# Shaping a minibinder against a phage virion morphogenesis protein

The target is a phage virion morphogenesis protein, or possibly one domain of it.

Target sequence: MITVEINEEEITQALARVSAALTDMTPLMQDIGELMVNSTRENFKDGTDPDGNPWAPKSPATLEAYRRRGDGQPTRPLIGPSRILSTTINAEPSADRVAWGSNVIQAAVMQFGAEAGAFGARAGRDKNGREFMISIPWGDIPARPYLGVGDEDADSIVATIEEYLDSAAGQ

Starting minibinder, 77 residues: MSKKKEPIIAKQKYSDDDDDGGKLGIFYEIPFLETEAVDELIVKAVKRALKRRKGDDDDDEELKKRIRKALKKKKKQ

Predicted structure:
């Protein structure tokens, strides 16, 4: 085999292959979507935001309700409704972008939290028919962020892009 | 440790009001990459691919300069 110097035609041809791969990046966007869905689900599992910071713990009232039912004392934040939310995380890749998250109503409230009454109030009734005003939400909901790009996520995304570009340039 | 210059920025949620049960979620999005950091990823990938085929070892920085110049010329078309 004869080794020759890299010439300008070889550079131009490799750039042409990369440019062709950038015209429709659906495979790259699918891969990024998958890694971000997995990373987002890990945030639920670990009870951490995308940077690894722990979420707020469950309130004492919530823990006391579990104790009274005899369900045991859960030690992880991902129990009950937030476990269901984690199963709704999906990705929507396309030729030039990818989105990931959830389309259920409670998704935004968990991510950002809400103050009591942030969404107004509703009338409720007791057994005697007396009306109350019930704040929506009834009490403060702390933010428990699960969506975002942490430092490790950013490194994984760059590595994924590099693999895509390497494959295109060399193939 | 390699330096990252401009990581891919995921931002934007979108909301869409439709009749599918009023499902308004939250999504993060990565749009198509338009930064100079992507250009450097392209240059590095082309350099790696060309050196793997040839096995020859030009000065890495000089080869990268040649690739950057070709990339810049191509983007002006």
């Amino acid at each position: 085999m004869i080794t020759v110097e890299i010439n300008e035609e070889e550079i131009t041809q490799a750039l042409a292959r990369v440019s062709a791969a950038l015209t429709d990046m659906t495979p790259l966007m699918q891969d990024i979507g998958e890694l971000m869905v997995n990373s987002t689900r890990e945030n639920f599992k670990d009870g951490t935001d995308p940077d690894g910071n722990p979420w707020a713990p469950k309130s004492p009232a919530t823990l006391e309700a579990y104790r009274r039912r005899g369900d045991g004392q859960p030690t992880r934040p991902l129990i009950g409704p937030s476990r269901i939310l984690s199963t709704t995380i999906n990705a929507e890749p396309s030729a030039d972008r990818v989105a990931w998250g959830s389309n259920v109503i409670q998704a935004a409230v968990m991510q950002f939290g809400a103050e009591a009454g942030a969404f107004g109030a509703r009338a409720g009734r007791d057994k005697n028919g007396r009306e109350f005003m019930i704040s929506i939400p009834w009490g403060d909901i702390p933010a428990r962020p699960y969506l975002g790009v942490g430092d490790e996520d950013a490194d994984s995304i760059v590595a994924t892009i590099e693999e895509y570009l390497d494959s295109a340039a060399g193939q | 440790m390699s330096k990252k210059k401009e990581p891919i920025i995921a931002k934007q949620k979108y909301s869409d009001d439709d009749d599918d049960g009023g499902k308004l979620g939250i999504f993060y999005e990565i749009p198509f990459l338009e930064t100079e950091a992507v250009d450097e990823l392209i240059v590095k990938a082309v350099k790696r691919a060309l050196k793997r085929r040839k096995g020859d070892d030009d000065d890495d920085e000089e080869l990268k300069k040649r690739i950057r110049k070709a990339l810049k010329k191509k983007k002006k078309q």

The site includes a target strand (Arg97 to Ser102), an N-terminal helix bearing Ile11 and Leu15, and a C-terminal helix bearing Ile161 and Leu165. The binder pairs its own strand with the target's and lays two helices against the helical surface.

Every structure and binding verdict here comes from computation, not experiment. Mutations are always in the binder, and each mutant is compared with the template, the best design so far.

## The helices and the strand

Problem: What happens when the starting design takes A45G and A70L, one in each helix?

Solution: The pair is predicted to be deleterious. Binder Ala45 rests against target Leu165 and Asp166, whereas glycine only grazes this helix. Leu70 does settle against target Leu15 and Ser19, but the pose shifts, and binder Leu41 and Ile42 lose target Glu162 and Val18. Glycine, lacking a methyl group and favoring helices poorly, may loosen the fit.

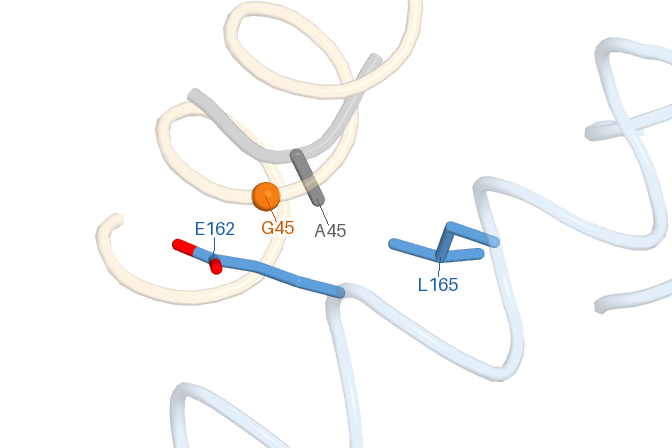
A45G near target Glu162 and Leu165, with the old binder laid onto the new pose; close-ups show old side chains in gray, new ones in orange and target residues in blue. Each close-up shows one of several predicted models, with close polar atoms joined by dashes; the description keeps to bonds found in a majority of the models.

Problem: What about I26L and I30L, both in the strand?

Solution: These swaps are predicted to be beneficial, and the mutant becomes the template. The leucines keep the isoleucines' backbone hydrogen bonds and partners, including target Phe112 and Leu147 for position 26 and Trp100 for position 30, so their own contacts do not explain the gain. The strand may sit better, since binder Tyr28 now reaches target Val149 and binder Pro31 meets target Arg97.

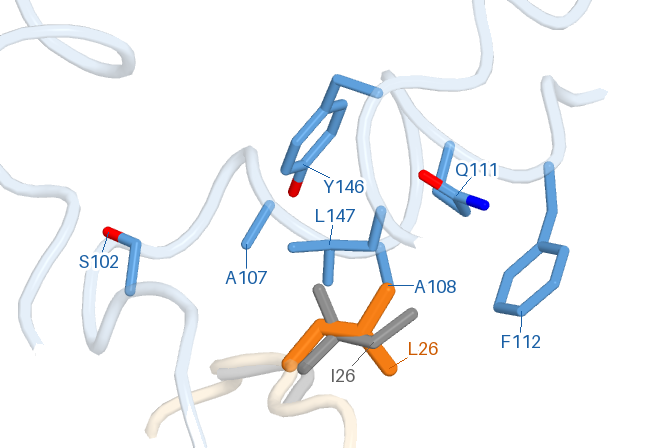
I26L among target Ser102, Ala107, Ala108, Gln111, Phe112, Tyr146 and Leu147.

Problem: How do K23I, E34W, D56S and K74L fare together?

Solution: The set is predicted to be beneficial, and all four carry forward. In the binder's loops, Glu34 and Asp56 have no lasting partners, but Trp34 covers target Leu22, and Ser56 hydrogen-bonds to the target's Val4 backbone and touches Ile6. Leu74 replaces lysine with a fully nonpolar side chain against target Leu15, while Ile23 finds no stable contact. Better cover of hydrophobic surface plausibly helps, though no mutation can be credited alone.

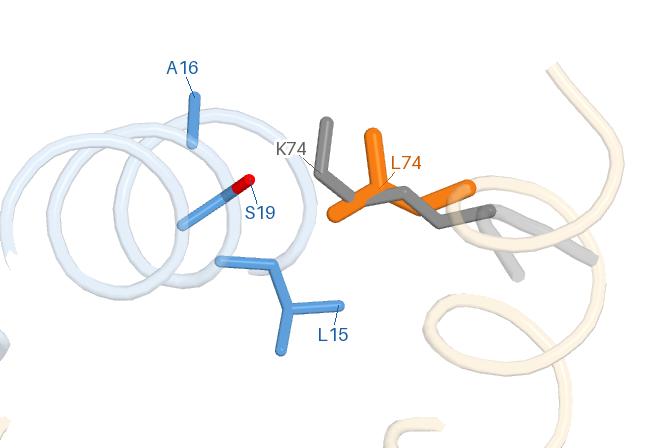
K74L beside target Leu15, Ala16 and Ser19.

## The strand and its flanking loops

Problem: What follows from the loop mutations Q12P and F32I?

Solution: The predicted effect is deleterious. Binder Phe32 nestles among target Leu22, Met25, Leu28, Met29 and Ile161. Isoleucine keeps the backbone bond to target Asp96 but, of that group, reaches only the methionines, probably underfilling the pocket. Pro12 adds just a glancing contact with target Phe112.

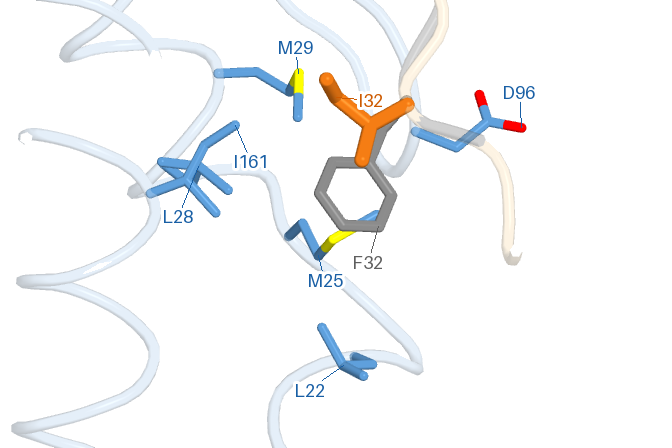
F32I among target Leu22, Met25, Leu28, Met29, Asp96 and Ile161.

Problem: Where do G25Y, Y28P, P31Y and R48K lead?

Solution: This mutant is predicted to be deleterious. Binder Tyr25 leans on target Asn103, while Tyr31 and Lys48 preserve their predecessors' contacts with target Arg97 and Asp166. The likeliest cost is Pro28, which loses the tyrosine's reach to target Gly148 and Val149. A backbone bond to target Trp100 survives, but proline has no amide hydrogen to donate and generally suits paired strands poorly.

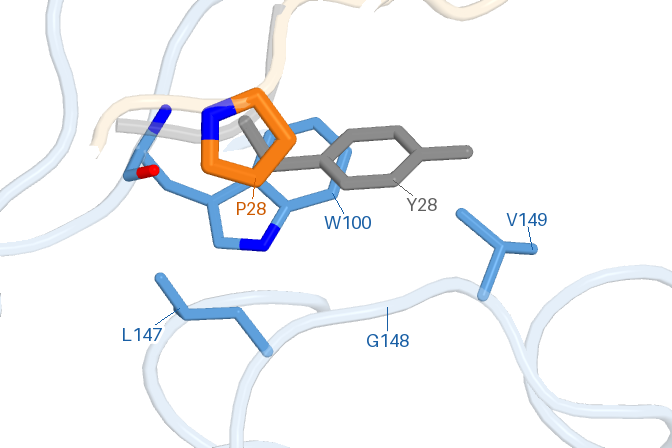
Y28P beside target Trp100, Leu147, Gly148 and Val149.

Problem: And K5R, L24I, Y28Q and L50Q?

Solution: Together they are predicted to be deleterious. Binder Gln28 gains a hydrogen bond to the target's Gly148 backbone but gives up Leu147 and Val149. Gln50, in the first helix, loses target Ile6 and Ala14. Arg5 drops the lysine's salt bridge to target Asp151, and Ile24 stays peripheral. Placing polar amides on hydrophobic surfaces may account for the decline.

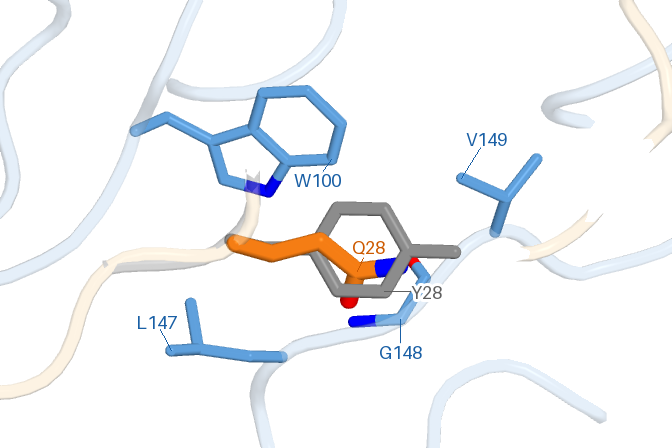
Y28Q beside target Trp100, Leu147, Gly148 and Val149.

## The first helix and its neighbors

Problem: What do L41E and A45M do in the first helix?

Solution: They are predicted to be strongly deleterious, and no reliable binding pose emerges. In the template, binder Leu41 lies against target Glu162, and Ala45 against Leu165 and Asp166. Glutamate would bring like charges together, and methionine may be too long for alanine's space, but without a pose both ideas are conjecture.

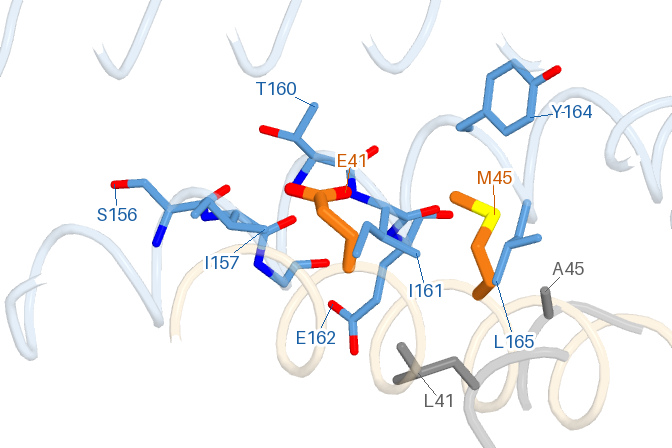
L41E and A45M laid onto the earlier pose, near target Val158, Ile161, Glu162 and Leu165.

Problem: How does the binder respond to L41W, K51I, D57N and L71E?

Solution: Again the prediction is strongly deleterious, with no trustworthy placement. Binder Lys51 and Asp57 only skim the target in the template, making the other changes likelier causes. Trp41 could crowd target Glu162, and Glu71 puts a charge where the second helix offers leucine to target Leu15.

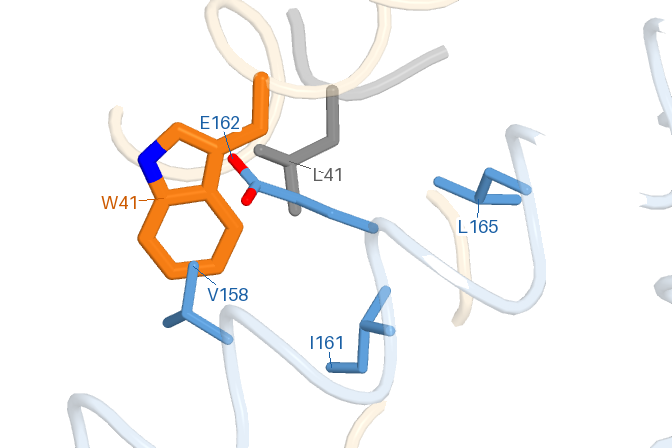
L41W laid onto the earlier pose, near target Val158, Ile161, Glu162 and Leu165.

Problem: What comes of pairing F27Y with V46R?

Solution: A strongly deleterious effect is predicted, leaving the pose uncertain. Binder Phe27 spreads across target Asn90, Glu92 and Ala99 to Asn103, where an added hydroxyl might not fit. Binder Val46 meets target Ala14 and Leu15, a nonpolar spot that seems ill-suited to a long, charged arginine. Either could be responsible.

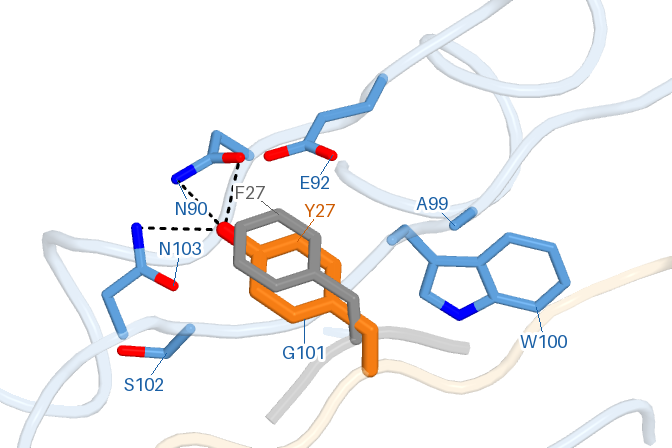
F27Y beside target Asn90, Glu92 and Ala99 to Asn103.

## The second helix

Problem: What is the result of E6F, L30I, R66K and L71M?

Solution: The combination is predicted to be deleterious. Binder Phe6 gains target Ile161, while Ile30 and Met71 keep the leucines' partners. Lys66 still touches target Ile11 but loses arginine's salt bridge to Glu8 and hydrogen bond to the Ile6 backbone. Binder Asp58 also releases that backbone, so a weakened polar network is a reasonable explanation.

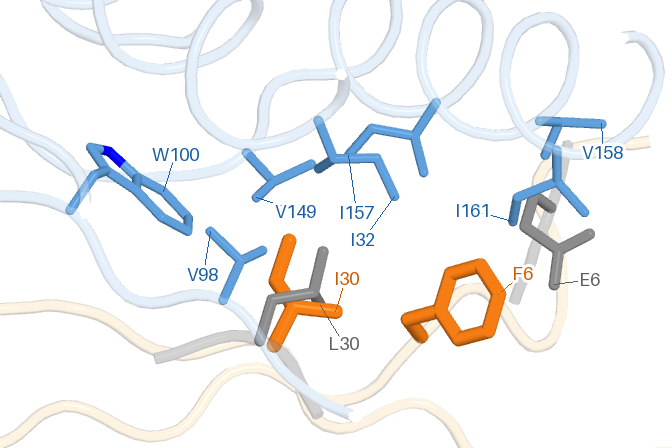
L30I and E6F with target Ile32, Val98, Trp100, Val149, Ile157, Val158 and Ile161.

Problem: How about L63F with R66L?

Solution: This pair is predicted to be strongly deleterious. The pose shifts, and both binder positions leave the target's Ile6 for Leu15, with Phe63 also reaching Ala169. Leucine cannot supply Arg66's salt bridge or side-chain hydrogen bond, and the added bulk at 63 may help displace the helix.

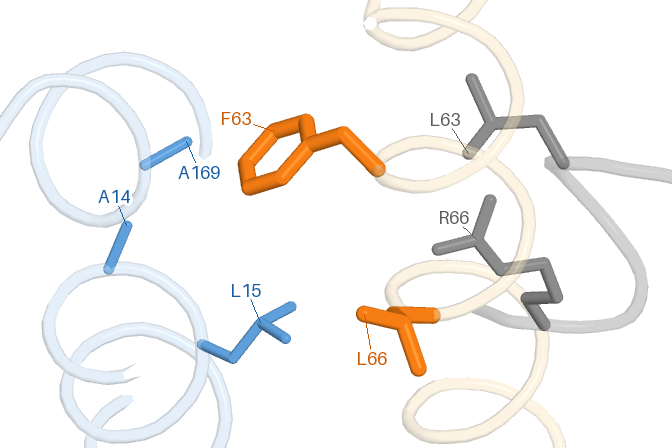
L63F and R66L near target Ala14, Leu15 and Ala169, with the old binder laid onto the new pose.

## Around the rim and along the strand

Problem: What do L24N and R53Q change?

Solution: The pair is predicted to be neutral, so the template stays. Binder Asn24, like leucine, merely brushes the target around Val104. Gln53 removes a positive charge near target Arg17 and moves its hydrogen bond from the target's Gln171 backbone to Gly170. Any relief of repulsion brings no evident net gain.

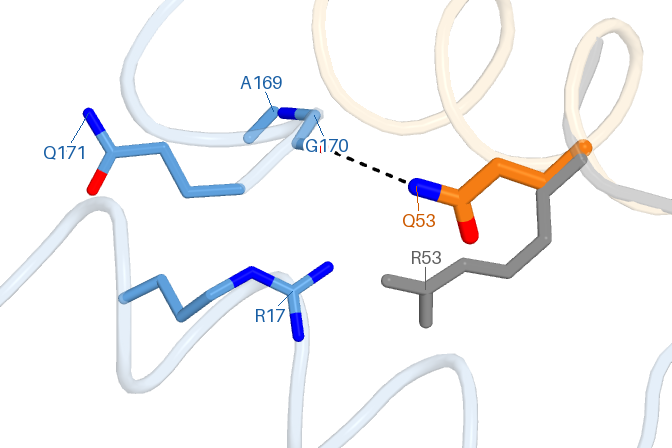
R53Q near target Arg17, Ala169, Gly170 and Gln171.

Problem: What happens with L24W and L41F?

Solution: The mutant is predicted to be strongly deleterious and has no dependable pose. Binder Leu24 sits loosely by target Asn103 and Val104, though tryptophan could still crowd them. Suspicion falls more on position 41, opposite target Glu162: glutamate, tryptophan and phenylalanine there all accompany loss of the pose, albeit never alone.

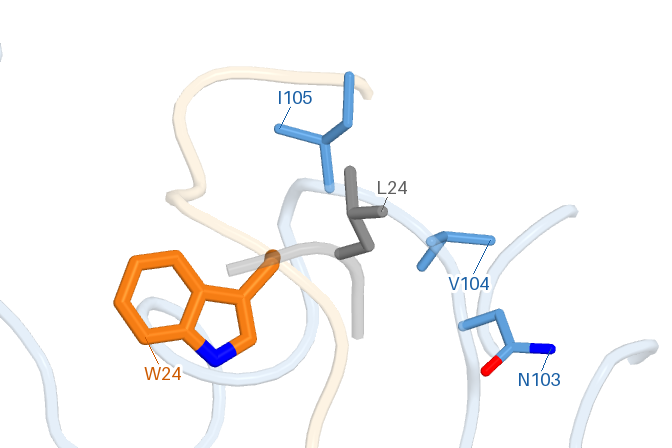
L24W near target Asn103, Val104 and Ile105.

Problem: And the loop mutations K5F and Y14F?

Solution: Their predicted effect is neutral, and neither is kept. Binder Lys5 loses its salt bridge to target Asp151, Tyr14 loses its contact with target Phe112, and neither phenylalanine finds a lasting partner. These loop contacts apparently contribute little.

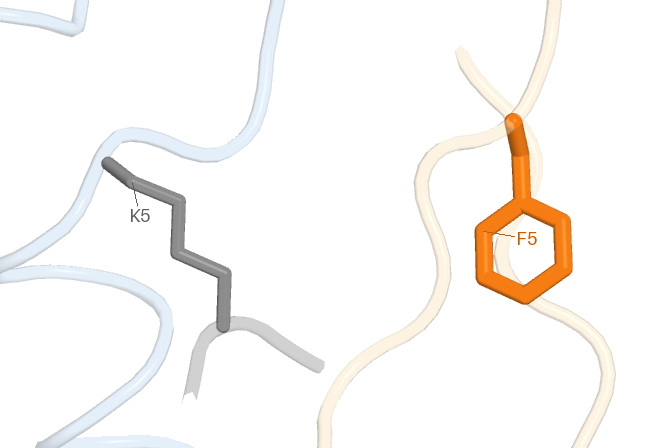
K5F, with the old binder laid onto the new pose and no target residue close enough to draw.

Problem: How do L26V and L74M compare with the template?

Solution: They are predicted to be neutral, leaving it in place. Binder Val26 loses target Gln111 but retains the backbone bond to Ser102 and the hydrophobic partners. Met74 keeps target Leu15 and adds Ser19. Both sites seem to tolerate some variation in nonpolar shape.

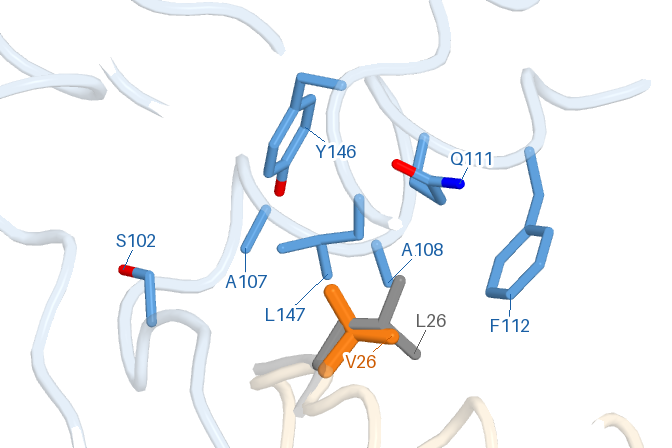
L26V among target Ser102, Ala107, Ala108, Gln111, Phe112, Tyr146 and Leu147.

## The whole interface

The best design carries K23I, I26L, I30L, E34W, D56S and K74L. Its interface is modelled with confidence, and it is predicted to bind far better than the starting design.

Final sequence: MSKKKEPIIAKQKYSDDDDDGGILGLFYELPFLWTEAVDELIVKAVKRALKRRKGSDDDDEELKKRIRKALKKLKKQ

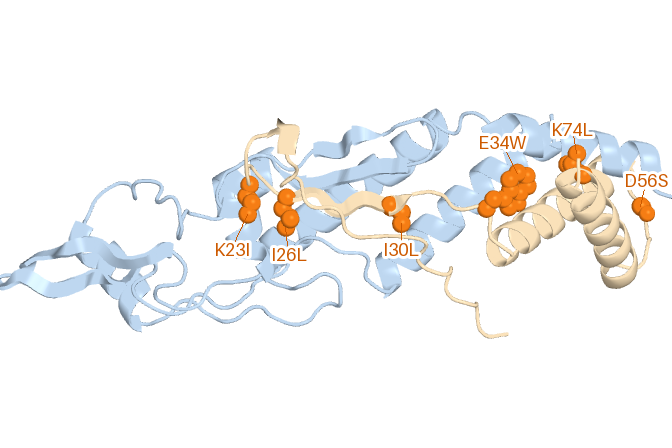
The final complex, with the target pale blue, the binder pale orange and the side chains that differ from the start as orange spheres.

Because the mutations come in groups, preferences at single positions remain inferences. The predictions favor a binder strand paired with target Val98, Trp100 and Ser102, carrying aliphatic side chains at 26 and 30, with Phe27 and Tyr28 retained. Just beyond it, they favor large aromatics: binder Phe32 in the pocket around target Met25, and Trp34 over target Leu22.

On the binder's helices, they favor compact nonpolar residues, namely Leu41 and Ala45 against the target's C-terminal helix, and Val46, Leu50, Leu63, Leu71 and Leu74 along its N-terminal region. Binder Ser56 and Arg66 supply hydrogen bonds to the target backbone, and Arg66 also pairs with target Glu8. The changes to avoid, by these predictions, are charge or aromatic bulk at 41, glycine or a long side chain at 45, proline or glutamine at 28, a smaller residue at 32, polar groups on the helices' hydrophobic faces, and loss of Arg66.